# Side-chain swaps in a nanobody against a CBS-domain regulator

The target is a putative transcriptional regulator with C-terminal CBS domains, from Desulfallaceae.

Target sequence: MKNPYEKKVQDIMIPMYDYPTVSAKATLKDAVQVLMNAYNPQKNKPRTGRQCVFVVENNEMVGIFGINELLAAIEPHHVKGTIFGGTKGYNVWAMPVFWEGLFTERCAEVTNKQVIEYMRPIESYVDIKDTLLKAAYFMIQNNIDDVAVKDKGRIVGMIRRADLFKEITRLMISDVQMPNTADPNTMPYMGNLAVDTKSM

Starting nanobody, numbered sequentially along the chain: QVQLVESGGGLVQAGGSLRLSCAASGSISNVFAMGWYRQAPGKQRELVATIFSDGYTLYADSVKGRFTISRDNAKNTVYLQMNSLKPEDTAVYYCRHRLREGAFFNDYWGQGTQVTVSS

Backbone model:
Amino acid sequence: MKNPYEKKVQDIMIPMYDYPTVSAKATLKDAVQVLMNAYNPQKNKPRTGRQCVFVVENNEMVGIFGINELLAAIEPHHVKGTIFGGTKGYNVWAMPVFWEGLFTERCAEVTNKQVIEYMRPIESYVDIKDTLLKAAYFMIQNNIDDVAVKDKGRIVGMIRRADLFKEITRLMISDVQMPNTADPNTMPYMGNLAVDTKSM
Amino acid sequence: QVQLVESGGGLVQAGGSLRLSCAASGSISNVFAMGWYRQAPGKQRELVATIFSDGYTLYADSVKGRFTISRDNAKNTVYLQMNSLKPEDTAVYYCRHRLREGAFFNDYWGQGTQVTVSS
Repeated sequence: MKNPYEKKVQDIMIPMYDYPTVSAKATLKDAVQVLMNAYNPQKNKPRTGRQCVFVVENNEMVGIFGINELLAAIEPHHVKGTIFGGTKGYNVWAMPVFWEGLFTERCAEVTNKQVIEYMRPIESYVDIKDTLLKAAYFMIQNNIDDVAVKDKGRIVGMIRRADLFKEITRLMISDVQMPNTADPNTMPYMGNLAVDTKSM
Repeated sequence: QVQLVESGGGLVQAGGSLRLSCAASGSISNVFAMGWYRQAPGKQRELVATIFSDGYTLYADSVKGRFTISRDNAKNTVYLQMNSLKPEDTAVYYCRHRLREGAFFNDYWGQGTQVTVSS
């Protein structure tokens, strides 16, 4: 039997309130402290599946900071010509000693930088009432793993590829409720495809 | 030193109503959000409803239309009006306040109040 009331973004998104949060003016040290606490989540909280925090500015969510953003922040940026010792043209990253201690030094250098400088900004979103296929299409077209969810001008949560996969698994693996997509009499031609509405 | 105390739980028959309250002891300011979670036996704790400092509310799909979250800004108290209760609403209900404290947003939890809905 066709399900005319399939789940929507609002039904599978992770609400913002389930994520830890920091101020946009927080340091990376502050954000790392919050991330560290998220590695030991309380047993009864929904898991985000991704160790990240929301960055808030003026009571609005403006970005995400997680392990990927932290690792990007500590990448070495100072090579060639400006390396200690003053030798220009010297290819120091080829020397084994160049890498020694650099991890520690980079961590120290960024500790007091503001998280807003290194966060992943929220620049795109789907609506809370959007269909799951629209969210999936958006993720694939933009090569991103998660998308912010907006309601009435406010970012209210995130929908992730993992959340979509969980729902797909429920639909495909449930022997009792699985739609018969091979039967023309029970399979709609995807009804009203939402593909043309994404241009809005 | 924020302490949250839930009240209003109890036993009610299916189709009935309850109103939960969560009051903060002590002086609090810079409230970012308040909300209600619930945990049924053997299940994970889940978000039921949230109200933000600007009044925006968000509900779990399972309670939408039946539950209403509200707050008293002067008292920093959050309420959950639960109507048309079902046996599956049986759980321990916890409130949480999220306060902006410098660079951090810190969460404070109540001890929980039992809600039992009999058929």

All structures and binding effects described here are computed, and none has been measured.

## A33L/G35P/F105M

Problem: In the binder's CDR1, Ala33 rests against target Tyr17 and Gly35 hydrogen-bonds to it through the backbone. CDR3's Phe105 covers target Thr21, Val22 and Val56. What does A33L/G35P/F105M do?

Solution: The modelled interface deteriorates sharply, leaving no reliable binding arrangement. Proline lacks a backbone NH, which may matter, but no swap can be blamed alone.

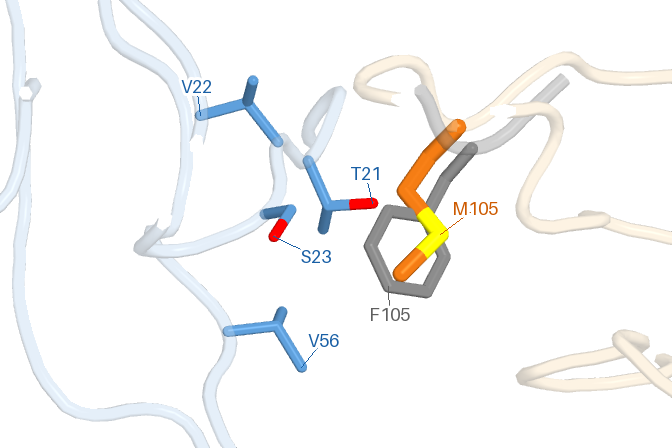
F105M beside target Thr21, Val22, Ser23 and Val56, with the old side chain gray, the new one orange and the target blue. Here and below, any dashes link polar atoms that lie close in one sampled model; only those that persist from model to model count as bonds in the text.

## Y56R

Problem: CDR2's Tyr56 hydrogen-bonds to target Asp151 and lies against Arg154 and Val156. How does Y56R compare?

Solution: It is a far poorer predicted binder and cannot be placed with confidence. Arginine could pair with Asp151, but losing the ring and approaching the positive Arg154 probably cost more.

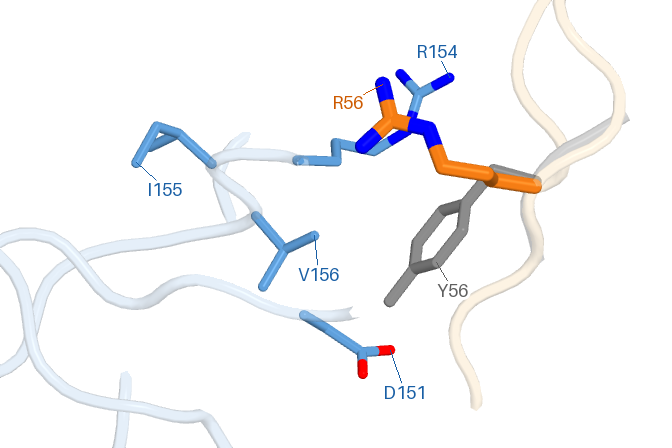
Y56R, overlaid on the earlier pose, near target Asp151, Arg154 and Val156.

## R98H

Problem: CDR3's Arg98 touches target Tyr17 and hydrogen-bonds to Thr21 and the backbones of Tyr17 and Tyr19. What follows from R98H?

Solution: Predicted affinity falls steeply, and the docking becomes uncertain. Histidine is probably too short to span those partners.

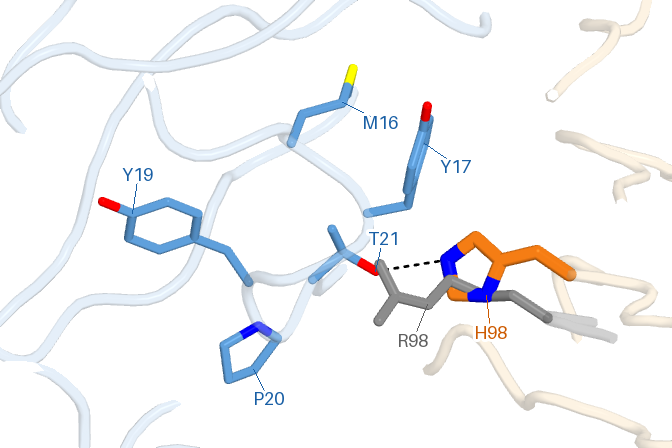
R98H near target Tyr17, Tyr19 and Thr21.

## F105Y

Problem: Binder Phe105 lies over target Thr21, Val22 and Val56. Does the hydroxyl of F105Y matter?

Solution: Predicted binding is essentially unchanged, so the starting design remains the current lead. Tyrosine keeps those contacts and adds target Ser23, suggesting that the shared ring does the work.

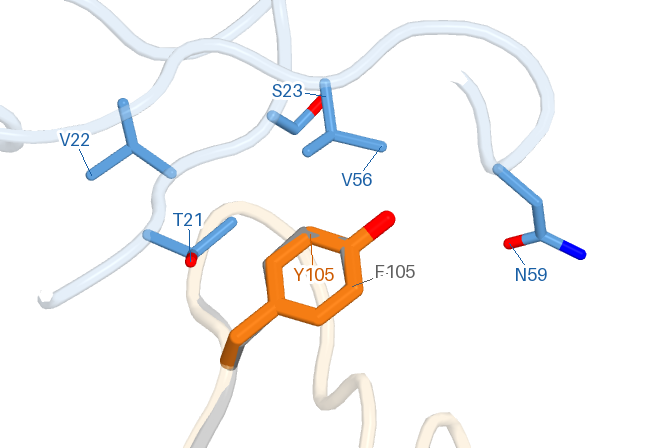
F105Y with target Thr21, Val22, Ser23 and Val56.

## R98K

Problem: Binder Arg98 hydrogen-bonds to target Tyr17, Tyr19 and Thr21. Can R98K, which retains the charge, stand in?

Solution: The swap is predicted to weaken binding. Lysine still touches Tyr17 but loses the hydrogen bonds, although binder Arg96 gains a salt bridge to target Asp18. Arginine's branched tip apparently matters beyond its charge.

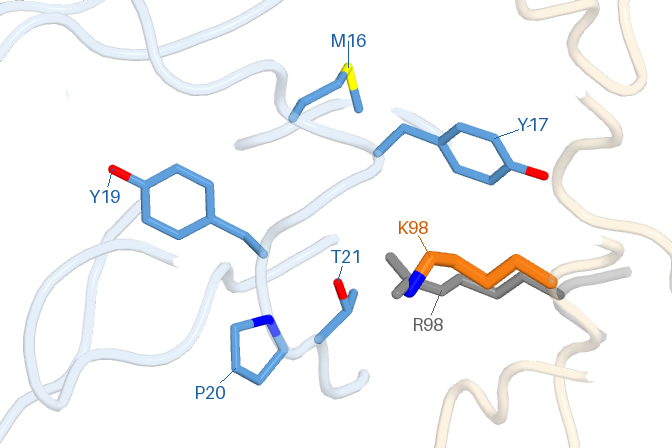
R98K near target Tyr17, Tyr19 and Thr21.

## Y56V

Problem: Binder Tyr56 reaches target Asp151, Arg154 and Val156. How does the smaller Y56V fare?

Solution: The calculation disfavors it. Valine touches only Arg154, and likely suffers from losing both the Asp151 hydrogen bond and the ring's broad surface.

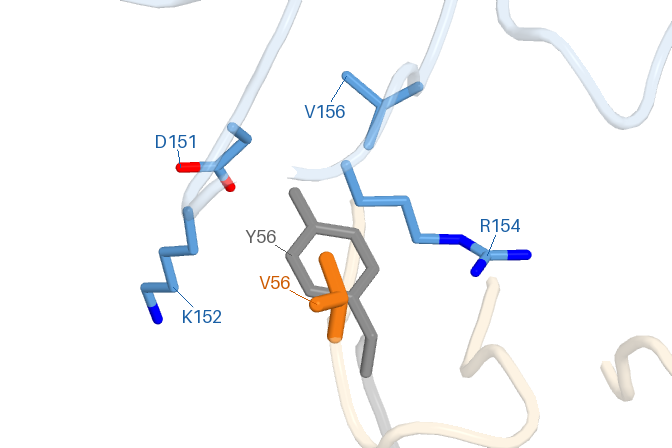
Y56V near target Asp151, Arg154 and Val156.

## F105A

Problem: What happens when F105A removes the binder's ring from target Thr21, Val22 and Val56?

Solution: Predicted affinity falls a long way, and no dependable pose emerges. A methyl group presumably leaves this patch uncovered.

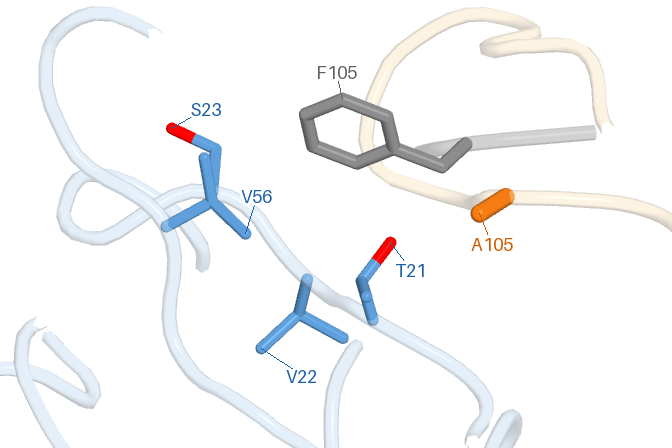
F105A near target Thr21, Val22, Ser23 and Val56.

## L58F

Problem: CDR2's Leu58 contacts target Met13. What comes of L58F?

Solution: The modelled interface improves, and this mutant becomes the current lead. Phenylalanine keeps Met13 and reaches target Pro15, so a broader face seems to suit this nonpolar surface.

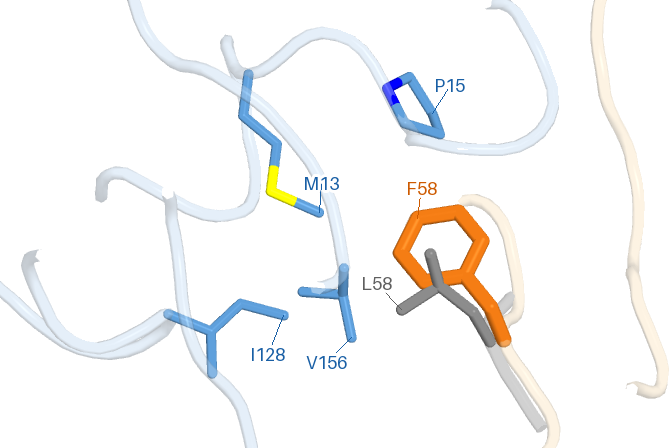
L58F with target Met13, Pro15, Ile128 and Val156.

## F105G

Problem: In the current lead, Phe105 touches target Thr21, Val22, Ser23 and Val56. How does F105G fare?

Solution: It is strongly disfavored by the calculation, which finds no convincing placement. As with alanine, the missing ring is the likely cause, and glycine may also loosen CDR3.

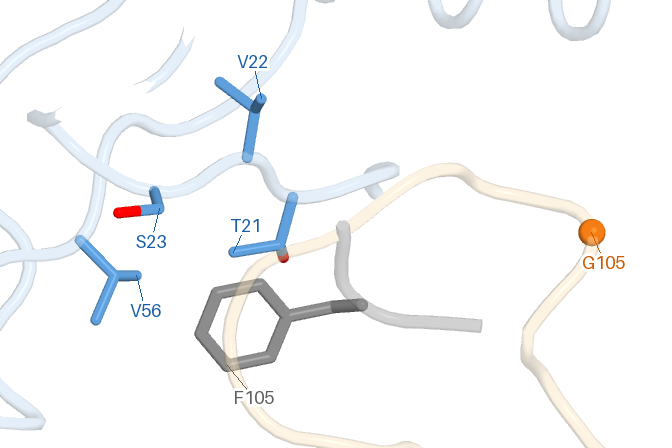
F105G, overlaid on the earlier pose, near target Thr21, Val22, Ser23 and Val56.

## F52L

Problem: CDR2's Phe52 sits against target Met16 and Arg154. What does F52L change?

Solution: The mutant is a poorer predicted binder. Leucine trades Met16 for target Tyr17, while binder Ala33, Gly35 and Tyr37 lose contacts with Tyr17. The smaller side chain may let the neighborhood shift.

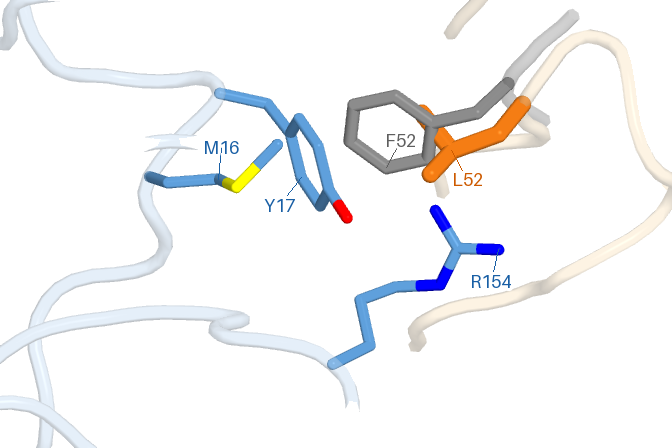
F52L with target Met16, Tyr17 and Arg154.

## F52W

Problem: With binder Phe52 again on target Met16 and Arg154, what does F52W do?

Solution: Predicted affinity rises, making this the current lead. Tryptophan contacts target Met16, Tyr17 and Met61, and binder Phe32 also reaches Met61. Wider nonpolar coverage plausibly outweighs the lost hydrogen bond between binder Arg98 and target Thr21.

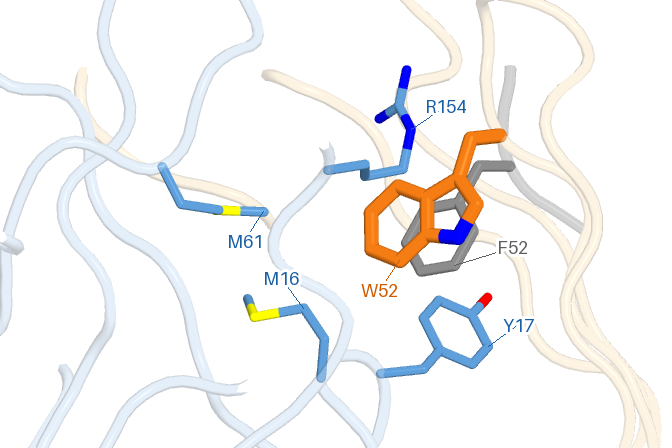
F52W with target Met16, Tyr17, Met61 and Arg154.

## G35Y

Problem: Binder Gly35 meets target Tyr17 through a backbone hydrogen bond. What is the effect of G35Y?

Solution: The modelled interface deteriorates greatly. The new ring touches Tyr17, but that bond disappears, as do Tyr17's contact with binder Ala33 and its hydrogen bond with binder Tyr37. Crowding is a likely explanation.

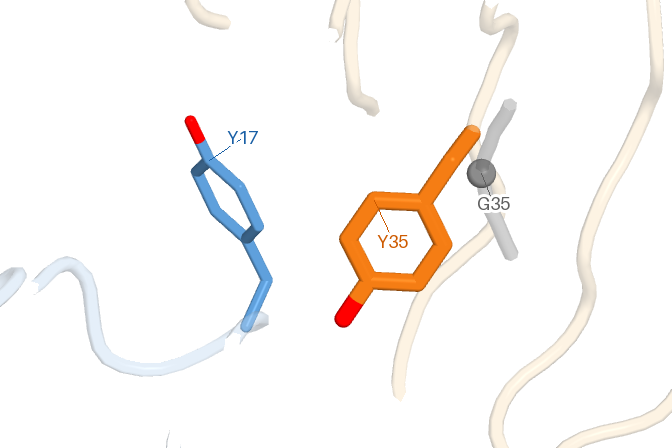
G35Y beside target Tyr17.

## R96H

Problem: CDR3's Arg96 lies against target Tyr17 and hydrogen-bonds to it, both through its own backbone and to Tyr17's. How does R96H compare?

Solution: The swap is predicted to weaken binding severely. Histidine makes no lasting target contact, probably for lack of reach, and binder Trp52 loses target Met61.

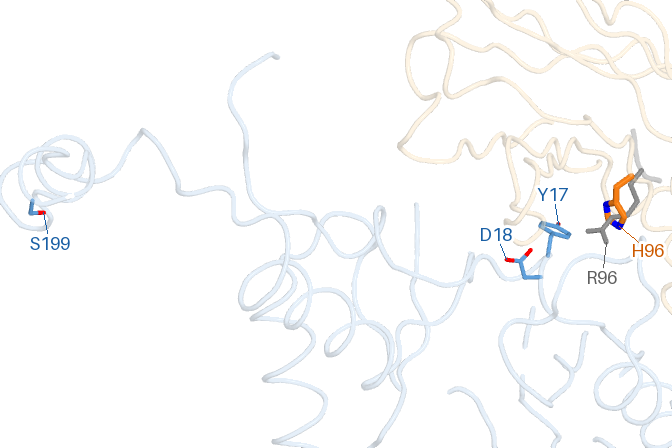
R96H near target Tyr17 and Asp18.

## R96N

Problem: Can R96N take over binder Arg96's packing and hydrogen bonds at target Tyr17?

Solution: This mutant is a much poorer predicted binder. Asparagine touches and hydrogen-bonds to Tyr17, yet the backbone bonds vanish, including binder Gly35's. The site seems to need arginine's length and geometry.

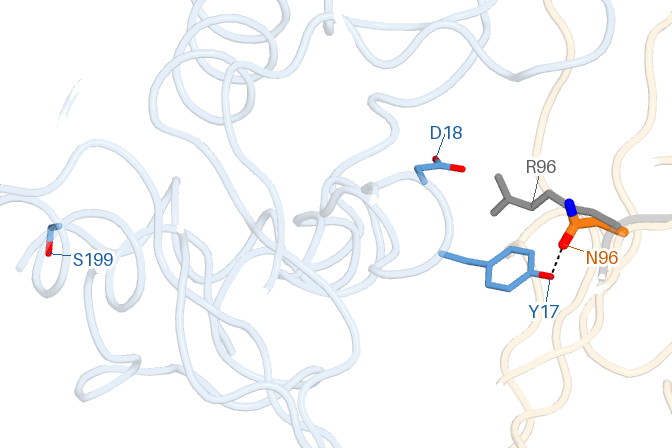
R96N near target Tyr17 and Asp18.

## A33I/R100E/A103V

Problem: Binder Ala33 touches target Tyr17 and bonds to it through the backbone. In CDR3, Arg100 hydrogen-bonds to target Ser23, while Ala103 pairs with Ser23's backbone and touches Ala26. What does A33I/R100E/A103V do?

Solution: The calculation favors it, and all three swaps pass into the current lead. Ile33 adds target Met16, and Val103 keeps its backbone bond while covering Ser23, Lys25, Ala26 and Asp30. Glu100 only grazes Ser23. Binder Arg98 regains target Thr21, and Phe58 trades target Pro15 for Val156. Fuller packing may explain the gain, though no swap is tested alone.

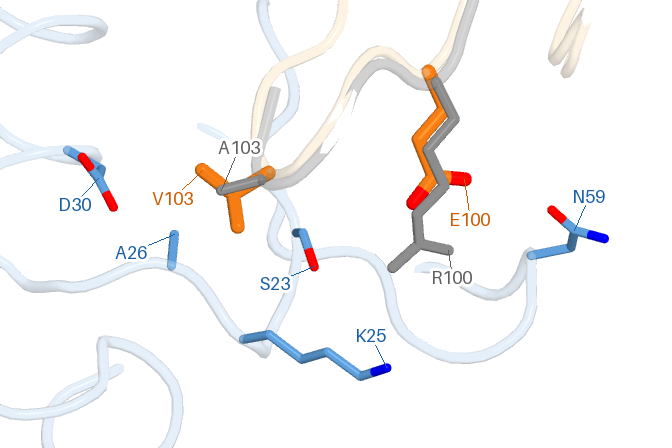
A103V and R100E with target Ser23, Lys25, Ala26 and Asp30.

## F32L/I33V/V103P

Problem: Binder Phe32 touches target Val56, Asn59 and Met61; Ile33 touches Met16 and Tyr17; Val103 spans Ser23, Lys25, Ala26 and Asp30. How does F32L/I33V/V103P fare?

Solution: Predicted affinity falls. Leu32 keeps the same partners, but Val33 loses Met16 and its backbone bond to Tyr17. Pro103 retains the Ser23 backbone bond but no longer packs against Ser23 or Lys25. Together, these losses probably account for the decline.

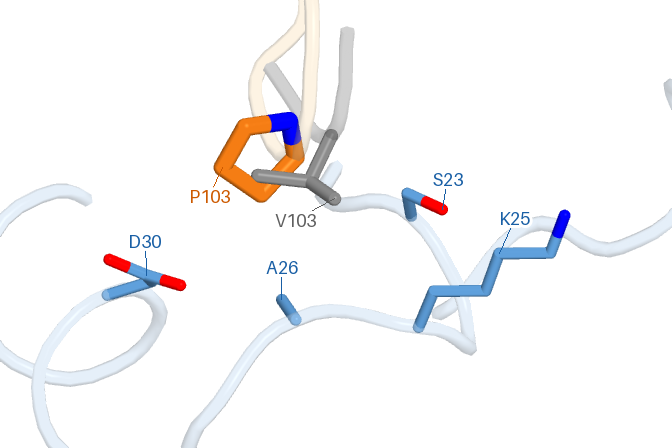
V103P with target Ser23, Lys25, Ala26 and Asp30.

## Y56D/F58Y/V103I

Problem: Binder Tyr56 engages target Asp151, Arg154 and Val156; Phe58 touches Met13, Ile128 and Val156; Val103 spans Ser23, Lys25, Ala26 and Asp30. What results from Y56D/F58Y/V103I?

Solution: Predicted binding holds about level, and the current lead stays. Asp56 gives up Asp151 and Val156 but forms a salt bridge with Arg154. Tyr58 loses Ile128 and hydrogen-bonds to target Gln10, while Ile103 matches valine's contacts. Gains and losses may cancel.

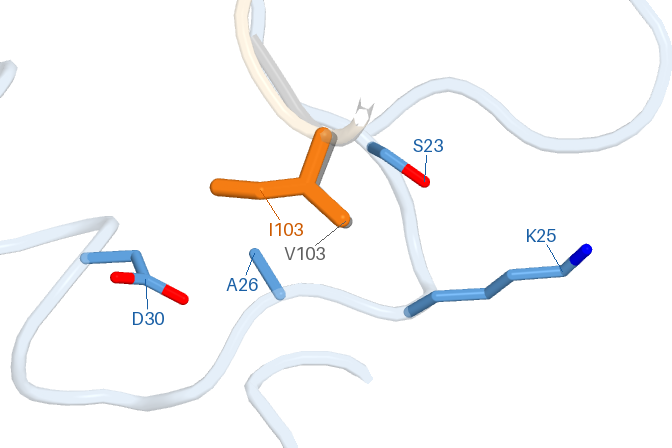
V103I with target Ser23, Lys25, Ala26 and Asp30.

## What the target wants

The best design carries A33I/F52W/L58F/R100E/A103V. It is a far better predicted binder than the start, with a confidently modelled interface.

Final sequence: QVQLVESGGGLVQAGGSLRLSCAASGSISNVFIMGWYRQAPGKQRELVATIWSDGYTFYADSVKGRFTISRDNAKNTVYLQMNSLKPEDTAVYYCRHRLEEGVFFNDYWGQGTQVTVSS

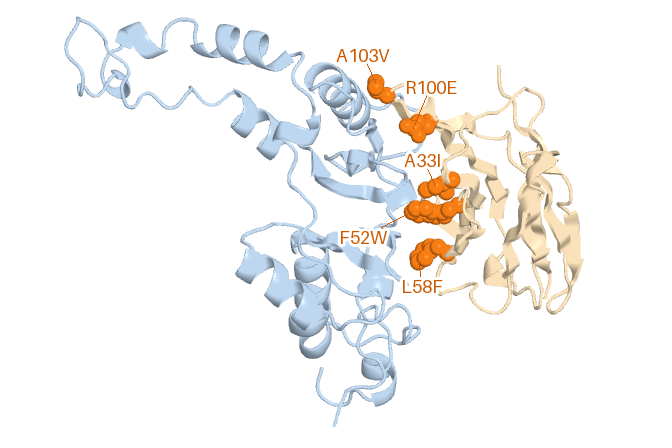
The final complex, with the target pale blue, the binder pale orange and the changed side chains as orange spheres.

The predictions favor a binder built around target Tyr17, with Arg96 and Arg98 supplying hydrogen bonds and Ile33, Tyr37, Leu47 and Thr50 packing around it. Binder position 35 is best left as glycine.

They also favor aromatic rings on the neighboring patches: Trp52 at target Met16 and Met61, Phe58 at Met13, Ile128 and Val156, and phenylalanine or tyrosine at binder position 105 over Thr21, Val22 and Val56. Binder Tyr56 suits target Asp151 and Arg154, although aspartate is tolerated alongside other swaps. At binder position 103, valine or isoleucine fits the stretch from target Ser23 to Asp30, on the evidence of combined swaps only.

The calculations argue against replacing Arg96 or Arg98, adding bulk at 35, shrinking the side chain at 52 or 105, and putting arginine or valine at 56.